# Designing a minibinder against carbon monoxide dehydrogenase subunit G

The target is carbon monoxide dehydrogenase subunit G from Nocardioides.

Target sequence: MPTSTYSFRDRWHVDAPPERVREVLVDVERYVEWWPQVVAVGYLGEGRGLVLCRSALPYTLQLVLTEVLNRPDVLEVGVDGDLEGTVRFELRPEGEGTRLDFAQDVVVPGLLGALSRVARPVLTWNHDRMMRGCVEGLAARLA

Starting binder sequence: ELEAIKDFKLIIKDKNGTTVVEIDNSDKKKRKFEPYKYNYTISVEEDDDGNVTSVTLVDENGDPVVFRPKKDYIIVVER

Predicted structure:
């Protein structure tokens, strides 16, 4: 069976010190306050969070995030649910702000994975909208 | 105010009334909260006006999650 693997890489600049960027990113319970595409969250305890997110397309992803690394320079979560894999942020000082390196490696499991291969450019566009919302929301939160 | 229940549907609607989340815990094929590993039960807290203020999902291990929708979204629990 072919896999429906998605790998995303990006780099952004955020006009805030790395520690402040990290503090916002680790606080999953508050994502509904600044990340437009996050429609609900749940605290699961012990480094786990439930995130329900919806971008422009009419479907909502249900994800369980499990903390893997939480260091001043690296944040990594395991992702389970509608997507399976990892999301990683690397934070480095850049001027008076932060260089934020993003990496997401996920698969879409099951029958949904097979269907997603046909609509790959649309799903990639939908993901890019979600991450633009993340970066713009993050910048606004930290201003 | 609700007893813990297993056969429930959790619905979140945006400010325009559009359903953006639907979780049907009674349908084993469509259970999406770790759908192949856990059954959830749900309990609901309401304020004095009957508005839902929090929803708690409890997994098979007895671990709770307090569920928070986005501002101005409405959360509904159906049996």
């Amino acid at each position: 069976m072919p896999t429906s693997t998605y790998s995303f890489r990006d780099r952004w600049h955020v006009d805030a010190p790395p520690e402040r960027v990290r503090e916002v990113l680790v606080d999953v319970e508050r994502y509904v306050e600044w990340w437009p595409q996050v429609v609900a969250v749940g605290y699961l305890g012990e480094g786990r969070g439930l995130v329900l997110c919806r971008s422009a397309l009419p479907y909502t992803l249900q994800l369980v995030l499990t903390e893997v690394l939480n260091r001043p320079d690296v944040l990594e979560v395991g992702v389970d649910g509608d997507l399976e894999g990892t999301v990683r942020f690397e934070l480095r000082p850049e001027g008076e702000g932060t260089r934020l390196d993003f990496a997401q490696d996920v698969v879409v499991p099951g029958l949904l994975g097979a269907l997603s291969r046909v609509a790959r450019p649309v799903l990639t566009w939908n993901h890019d909208r979600m991450m633009r919302g993340c970066v713009e929301g993050l910048a606004a939160r930290l201003a | 105010e609700l007893e813990a229940i297993k056969d429930f549907k959790l619905i979140i609607k945006d400010k325009n009334g559009t359903t953006v989340v639907e979780i049907d815990n009674s349908d084993k094929k469509k259970r999406k909260f770790e759908p192949y590993k856990y059954n959830y039960t749900i309990s609901v807290e309401e304020d004095d006006d009957g508005n839902v203020t929090s929803v708690t999902l409890v997994d098979e291990n007895g671990d709770p999650v307090v569920f928070r929708p986005k501002k101005d979204y409405i959360i509904v629990v159906e049996r």

Nothing here is measured; every structure and outcome is a computed prediction.

## E34R, D59E and P69Q

Are E34R, D59E and P69Q together a gain, a loss or neutral for binding?

Prediction: A large loss. The starting binder remains the parent sequence, on which edits are made.

Binder Pro69 lightly touches target Val32, Val39 and Ala40, while binder Glu34 and Asp59 make no lasting contact. Polar glutamine may suit that nonpolar patch poorly, but the mutant has no reliable placement on the target, so the cause is uncertain.

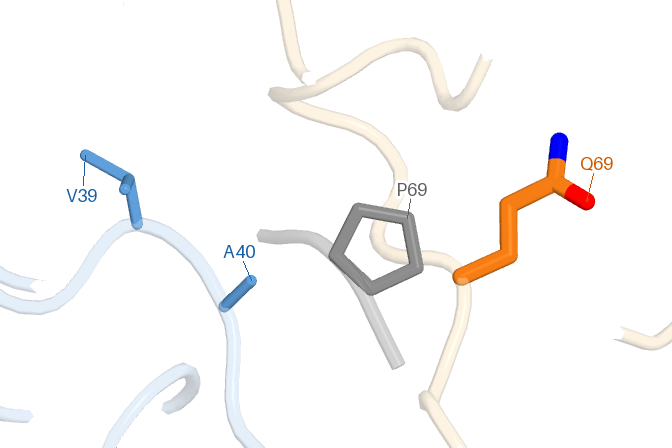
P69Q overlaid on the earlier pose, with the old side chain gray, the new one orange, and target Val39 and Ala40 blue. The close-ups each come from a single predicted structure, whose polar contacts are dashed; only those that persist from model to model count as bonds in the text.

## K29N, S54Q and P69V

How would K29N, S54Q and P69V change engagement with the target?

Prediction: They strengthen it. This mutant becomes the parent sequence.

Binder Val69 grazes the same patch as proline, positions 29 and 54 stay out of steady contact, and binder Phe67 gains contact with target Gly42. Valine may suit the strand better, though its effect is not isolated.

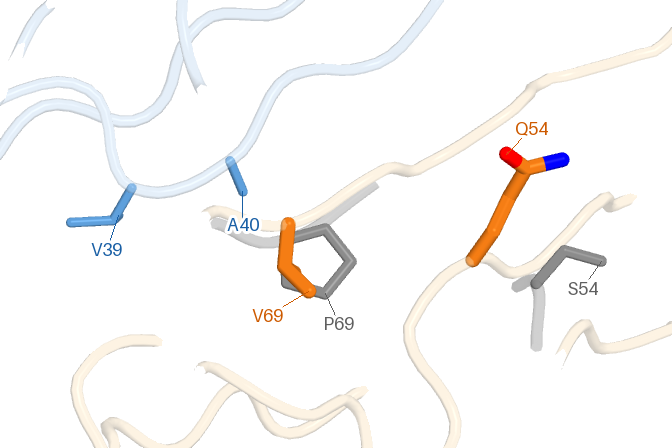
P69V and S54Q, with target Val39 and Ala40.

## K70L

Does K70L improve, impair or maintain binding?

Prediction: It likely impairs binding severely. The parent sequence stays.

Binder Lys70, in a loop, lies against target Val32 and Val39 and shares a backbone hydrogen bond with Val39. Leucine could keep that bond, yet the mutant finds no dependable pose, suggesting that lysine's side chain matters.

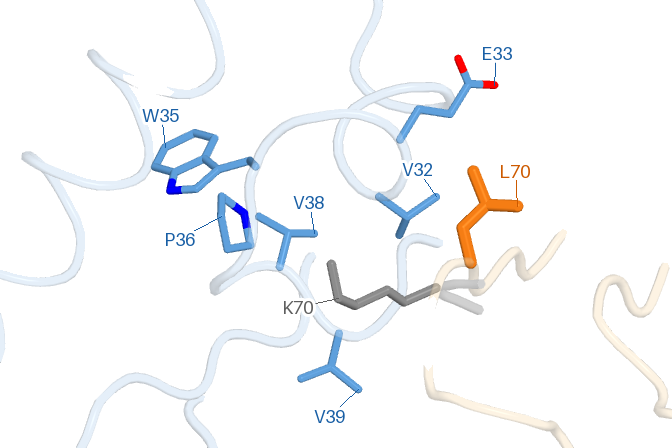
K70L, with target Val32, Trp35, Pro36 and Val39.

## I12Y, K32N and R68V

Is the I12Y, K32N and R68V mutant a gain, a loss or neutral?

Prediction: A large loss, so it is dropped.

In the parent sequence, Ile12 grazes target Ala40 and Leu52, Lys32 forms a salt bridge with target Asp82, and Arg68 hydrogen-bonds to the backbone of target Glu29. The mutant's placement is too uncertain to show which change matters.

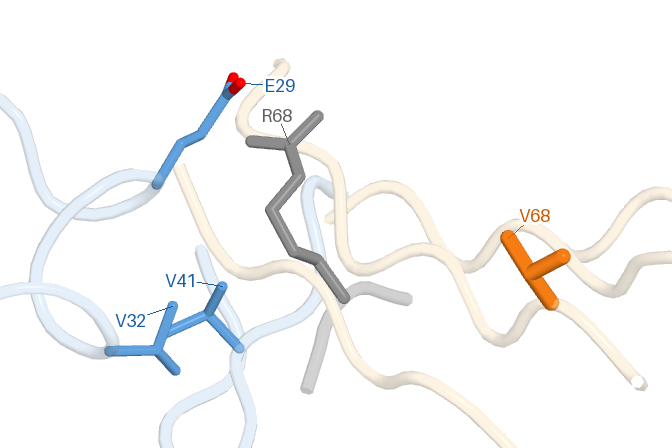
R68V overlaid on the earlier pose, with target Glu29, Val32 and Val41.

## V66Y, R68V and K70Y

What do V66Y, R68V and K70Y do to engagement?

Prediction: They weaken it greatly and are discarded.

Binder Val66, Arg68 and Lys70 pair backbone to backbone with target Tyr43, Val41 and Val39, respectively. Replacing all three side chains may disturb this strand pairing, and no convincing pose emerges.

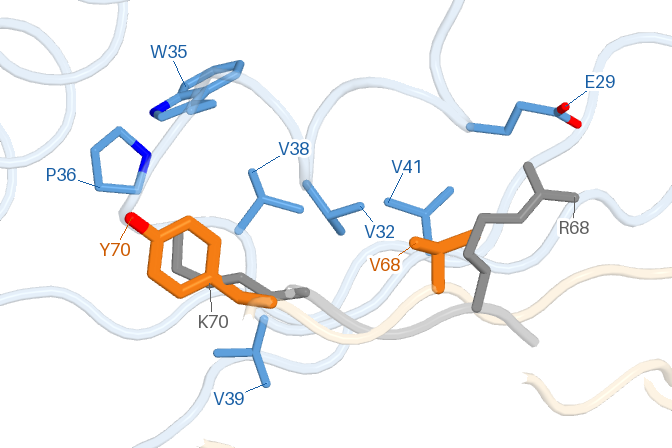
K70Y and R68V, with target Glu29, Val32, Val39 and Val41.

## V21T, I23P and V65I

Would V21T, I23P and V65I improve, impair or maintain binding?

Prediction: They likely impair it. The parent sequence stays.

Binder Thr21 keeps valine's contacts with target Leu52 and Thr60, but binder Ile65 loosens against target Leu44, and binder Arg68 loses its bond to target Glu29. Binder position 23 has no steady contact either way, though proline could distort its strand.

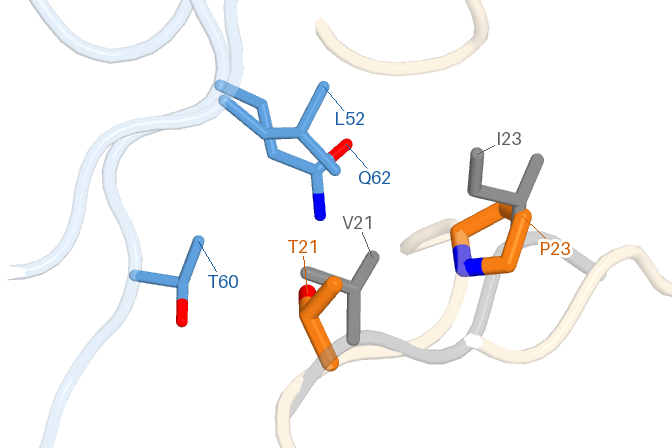
V21T and I23P, with target Leu52, Thr60 and Gln62.

## K32R, V66I and Y73W

Do K32R, V66I and Y73W amount to a gain, a loss or no change?

Prediction: A large loss, and none is kept.

In the parent sequence, Lys32 meets target Gln62 and Asp82, Val66 pairs with target Tyr43, and Tyr73 rests on target Val39. Each edit adds bulk with similar chemistry, so crowding is possible, but there is no trustworthy pose to check.

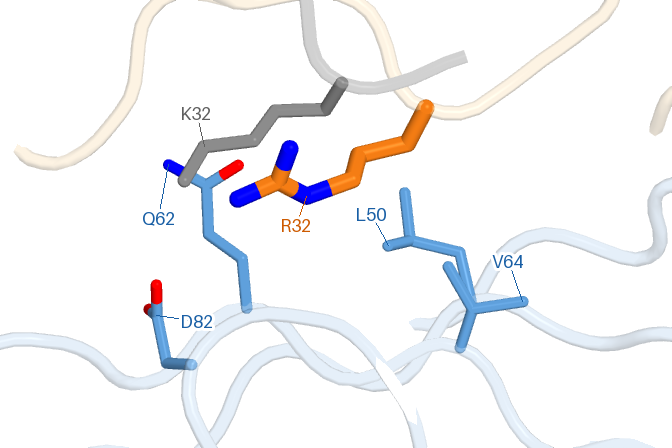
K32R, with target Leu50, Gln62, Val64 and Asp82.

## V20L, R68Q and K70E

How does engagement respond to V20L, R68Q and K70E?

Prediction: It weakens sharply. The parent sequence stays.

Binder Val20 contacts target Arg54 and Thr60, while binder Arg68 and Lys70 pair with the target strand. The mutant cannot be placed reliably. Charge reversal at position 70 is a plausible but unisolated cause.

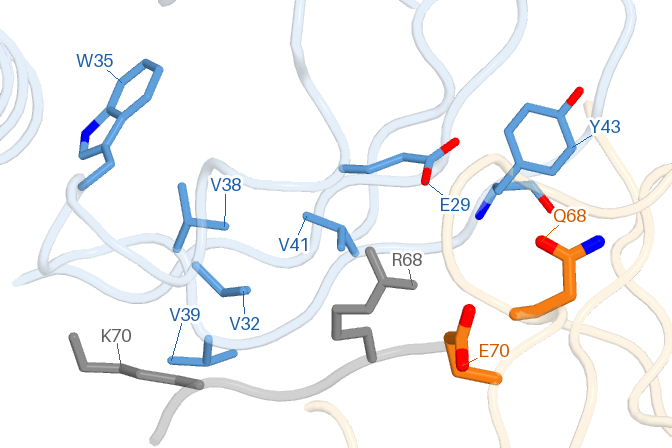
R68Q and K70E overlaid on the earlier pose, with target Glu29, Val32, Val39 and Val41.

## I12L and Y73W

Should I12L and Y73W improve, impair or maintain binding?

Prediction: They likely impair it severely and are dropped.

Binder Ile12 skims target Ala40 and Leu52, and binder Tyr73 contacts target Val39. Both mutants carrying Trp73 lack a reliable pose, hinting that the larger ring fits poorly, but neither tests it alone.

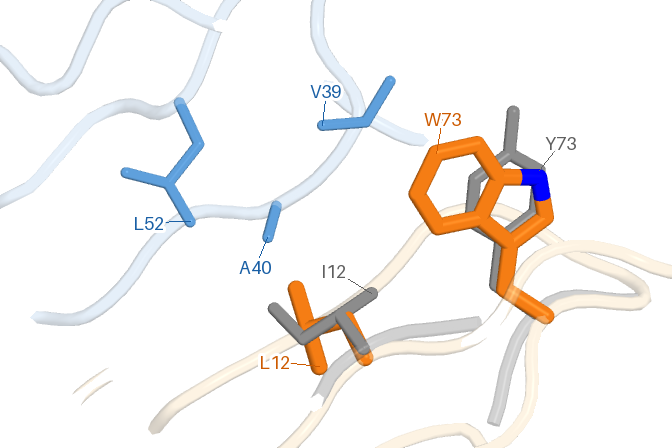
Y73W and I12L, with target Val39, Ala40 and Leu52.

## K32L

Would you label K32L a gain, a loss or neutral?

Prediction: A gain. Leu32 enters the parent sequence.

This binder loop residue gives up target Gln62 and the Asp82 salt bridge to settle against target Leu50. Burying nonpolar surface probably repays more here than a charge pair that competes with water.

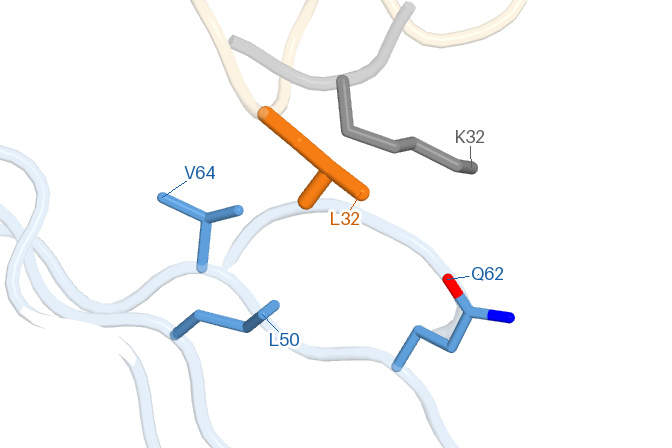
K32L, with the old binder overlaid on the new pose beside target Leu50, Gln62 and Val64.

## V20I and R68T

How would V20I and R68T alter engagement?

Prediction: They strengthen it, and both are carried forward.

Binder Ile20 keeps target Arg54 and also reaches Val39. Binder Thr68 retains the backbone bond with target Val41, gives up contact with Val32, and removes a positive charge near target Arg30. Binder Lys70 gains hydrogen bonds to the backbone of target Val32 and Trp35. Better packing and less repulsion may both contribute.

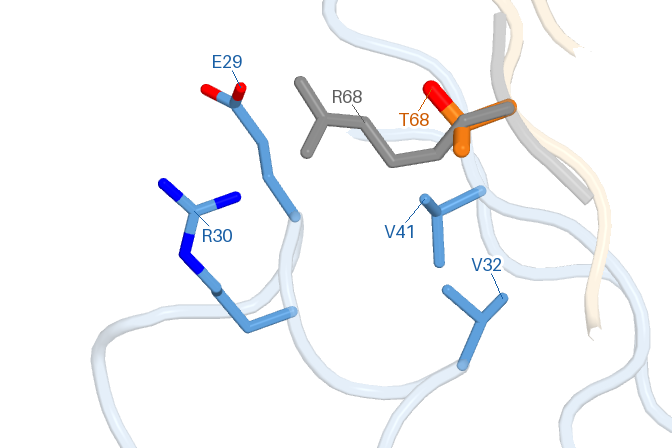
R68T, with target Glu29, Arg30, Val32 and Val41.

## K70L alongside Thr68

In this parent sequence, does K70L improve, impair or maintain binding?

Prediction: It likely impairs binding severely. Lys70 stays.

Binder Leu70 still touches target Val32 and Val39 and keeps the backbone pairing. It loses contact with target Pro36 and the hydrogen bonds to Val32 and Trp35. This points to lysine's amino group, which can donate to backbone carbonyls as leucine's side chain cannot.

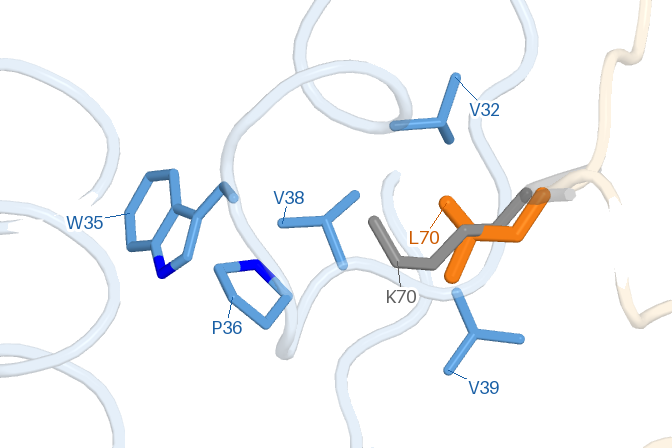
K70L, with target Val32, Trp35, Pro36 and Val39.

## I20V, V66T and R79Q

Are I20V, V66T and R79Q a gain, a loss or neutral?

Prediction: A loss. The parent sequence stays.

Binder Val20 no longer reaches target Val39, and binder Thr66 keeps only its backbone bond with target Tyr43. Binder Lys70 trades its bonds to target Val32 and Trp35 for one to Pro36, while binder position 79 makes no steady contact. Reduced nonpolar packing may explain the result.

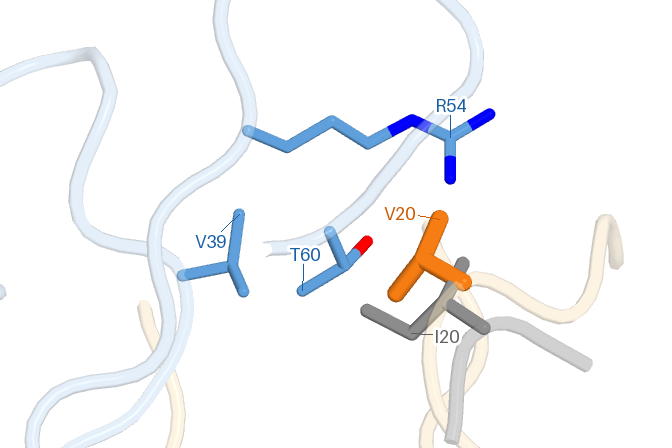
I20V, with target Val39, Arg54 and Thr60.

## V21A, F33L and V65A

What happens to engagement with V21A, F33L and V65A?

Prediction: It strengthens. This mutant becomes the parent sequence.

Binder position 21 shifts from target Leu52 to Thr60, while binder positions 33 and 65 still make little or no contact. Binder Ile23 now meets target Leu50 and Leu52, and binder Phe67 reaches target Leu44. The smaller side chains may let these neighbours settle closer.

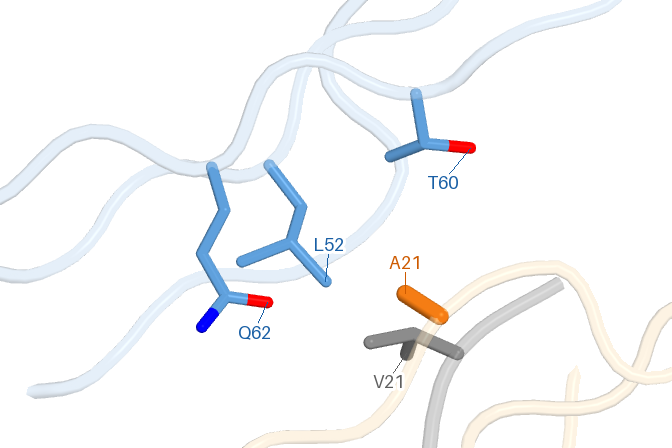
V21A, with target Leu52, Thr60 and Gln62.

## I20V, V44T and K70L

Will I20V, V44T and K70L improve, impair or maintain binding?

Prediction: They likely impair it and are discarded.

Binder Val20 loses target Val39, and binder Leu70 loses the hydrogen bonds to target Val32 and Trp35; either could contribute. Binder position 44 has no steady contact before or after.

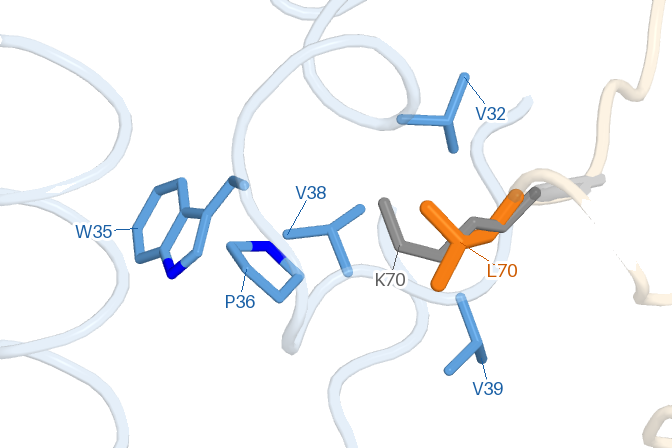
K70L, with target Val32, Trp35, Pro36 and Val39.

## K28P, K70L and I74H

Is the K28P, K70L and I74H mutant a gain, a loss or neutral?

Prediction: A loss. The parent sequence stays.

Binder Pro28 forfeits lysine's contact with target Gly81 and salt bridge with Asp82. Binder Leu70 holds only target Val39, and binder position 74 remains out of steady contact. Losing either lysine could account for the decline.

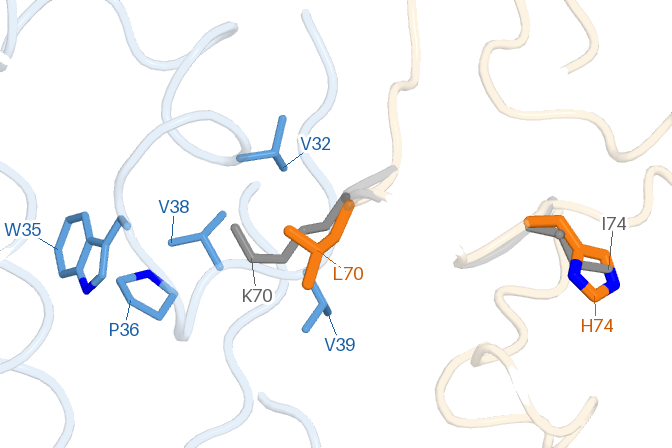
K70L and I74H, with target Val32, Trp35, Pro36 and Val39.

## E22D

How would E22D change engagement?

Prediction: It weakens engagement, so Glu22 stays.

The backbone of binder Glu22 hydrogen-bonds to target Gln62, which aspartate only brushes. Since the charge is unchanged, aspartate's poorer fit to strands may be responsible.

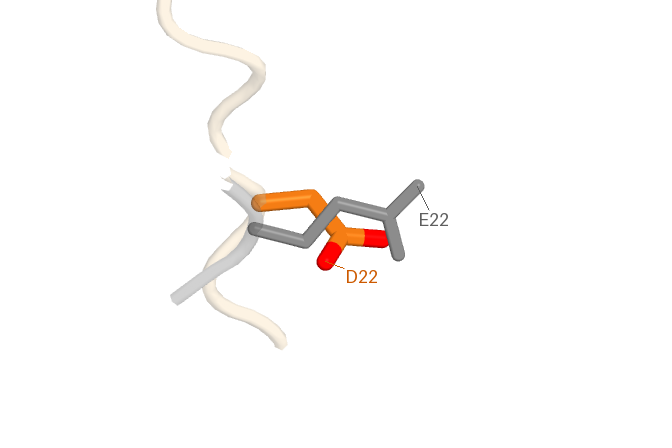
E22D, with no target residue close enough to be drawn.

## P64L, A65G and F67W

Do P64L, A65G and F67W improve, impair or maintain binding?

Prediction: They likely impair it severely and are dropped.

Binder positions 64 and 65 still only skim the target, while Trp67 loses phenylalanine's contact with target Leu50. Binder Ile20 and Ala21 lose target Thr60, and binder Ile23 loses target Leu52. A bulkier ring or a more flexible strand may unseat the binder.

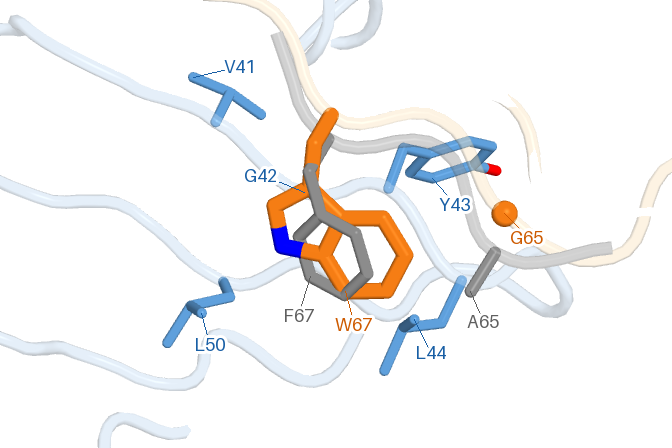
F67W and A65G, with target Gly42, Tyr43, Leu44 and Leu50.

## The resulting design

The best design carries V20I, V21A, K29N, K32L, F33L, S54Q, V65A, R68T and P69V. It is predicted to bind far better than the start, with a confidently modelled interface.

Final sequence: ELEAIKDFKLIIKDKNGTTIAEIDNSDKNKRLLEPYKYNYTISVEEDDDGNVTQVTLVDENGDPAVFTVKKDYIIVVER

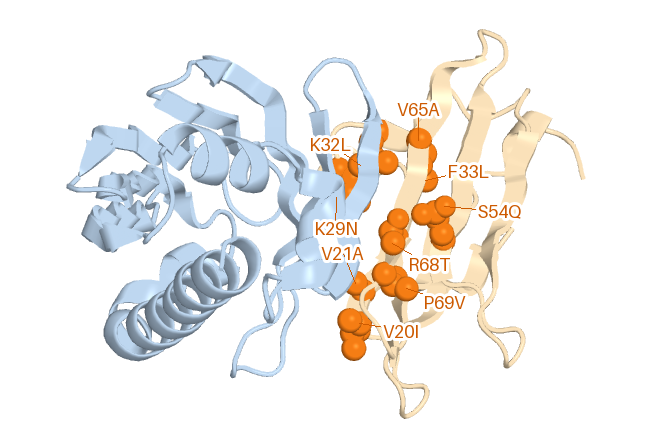
The final complex, with the target pale blue, the binder pale orange and side chains that differ from the start as orange spheres.

## What this target wants

The predictions favor backbone pairing of binder positions 66, 68 and 70 with target Tyr43, Val41 and Val39. They prefer valine at 66, uncharged threonine at 68 and, most clearly, lysine at 70, which reaches the backbone of target Val32 and Trp35.

They also favor nonpolar cover: binder Ile23, Leu32 and Phe67 over the patch of target Leu44, Leu50 and Leu52, and binder Ile20 and Tyr73 against target Val39. Binder Glu22 and Asn29 hydrogen-bond to target Gln62, while binder Lys28 and Lys30 form salt bridges with target Asp82 and Asp80, respectively.

The predictions argue against leucine at binder position 70 and aspartate at 22. Tryptophan at 67 or 73, proline at 23 or 28, and valine or glutamine at 68 also look unfavorable, though each appears only alongside other edits.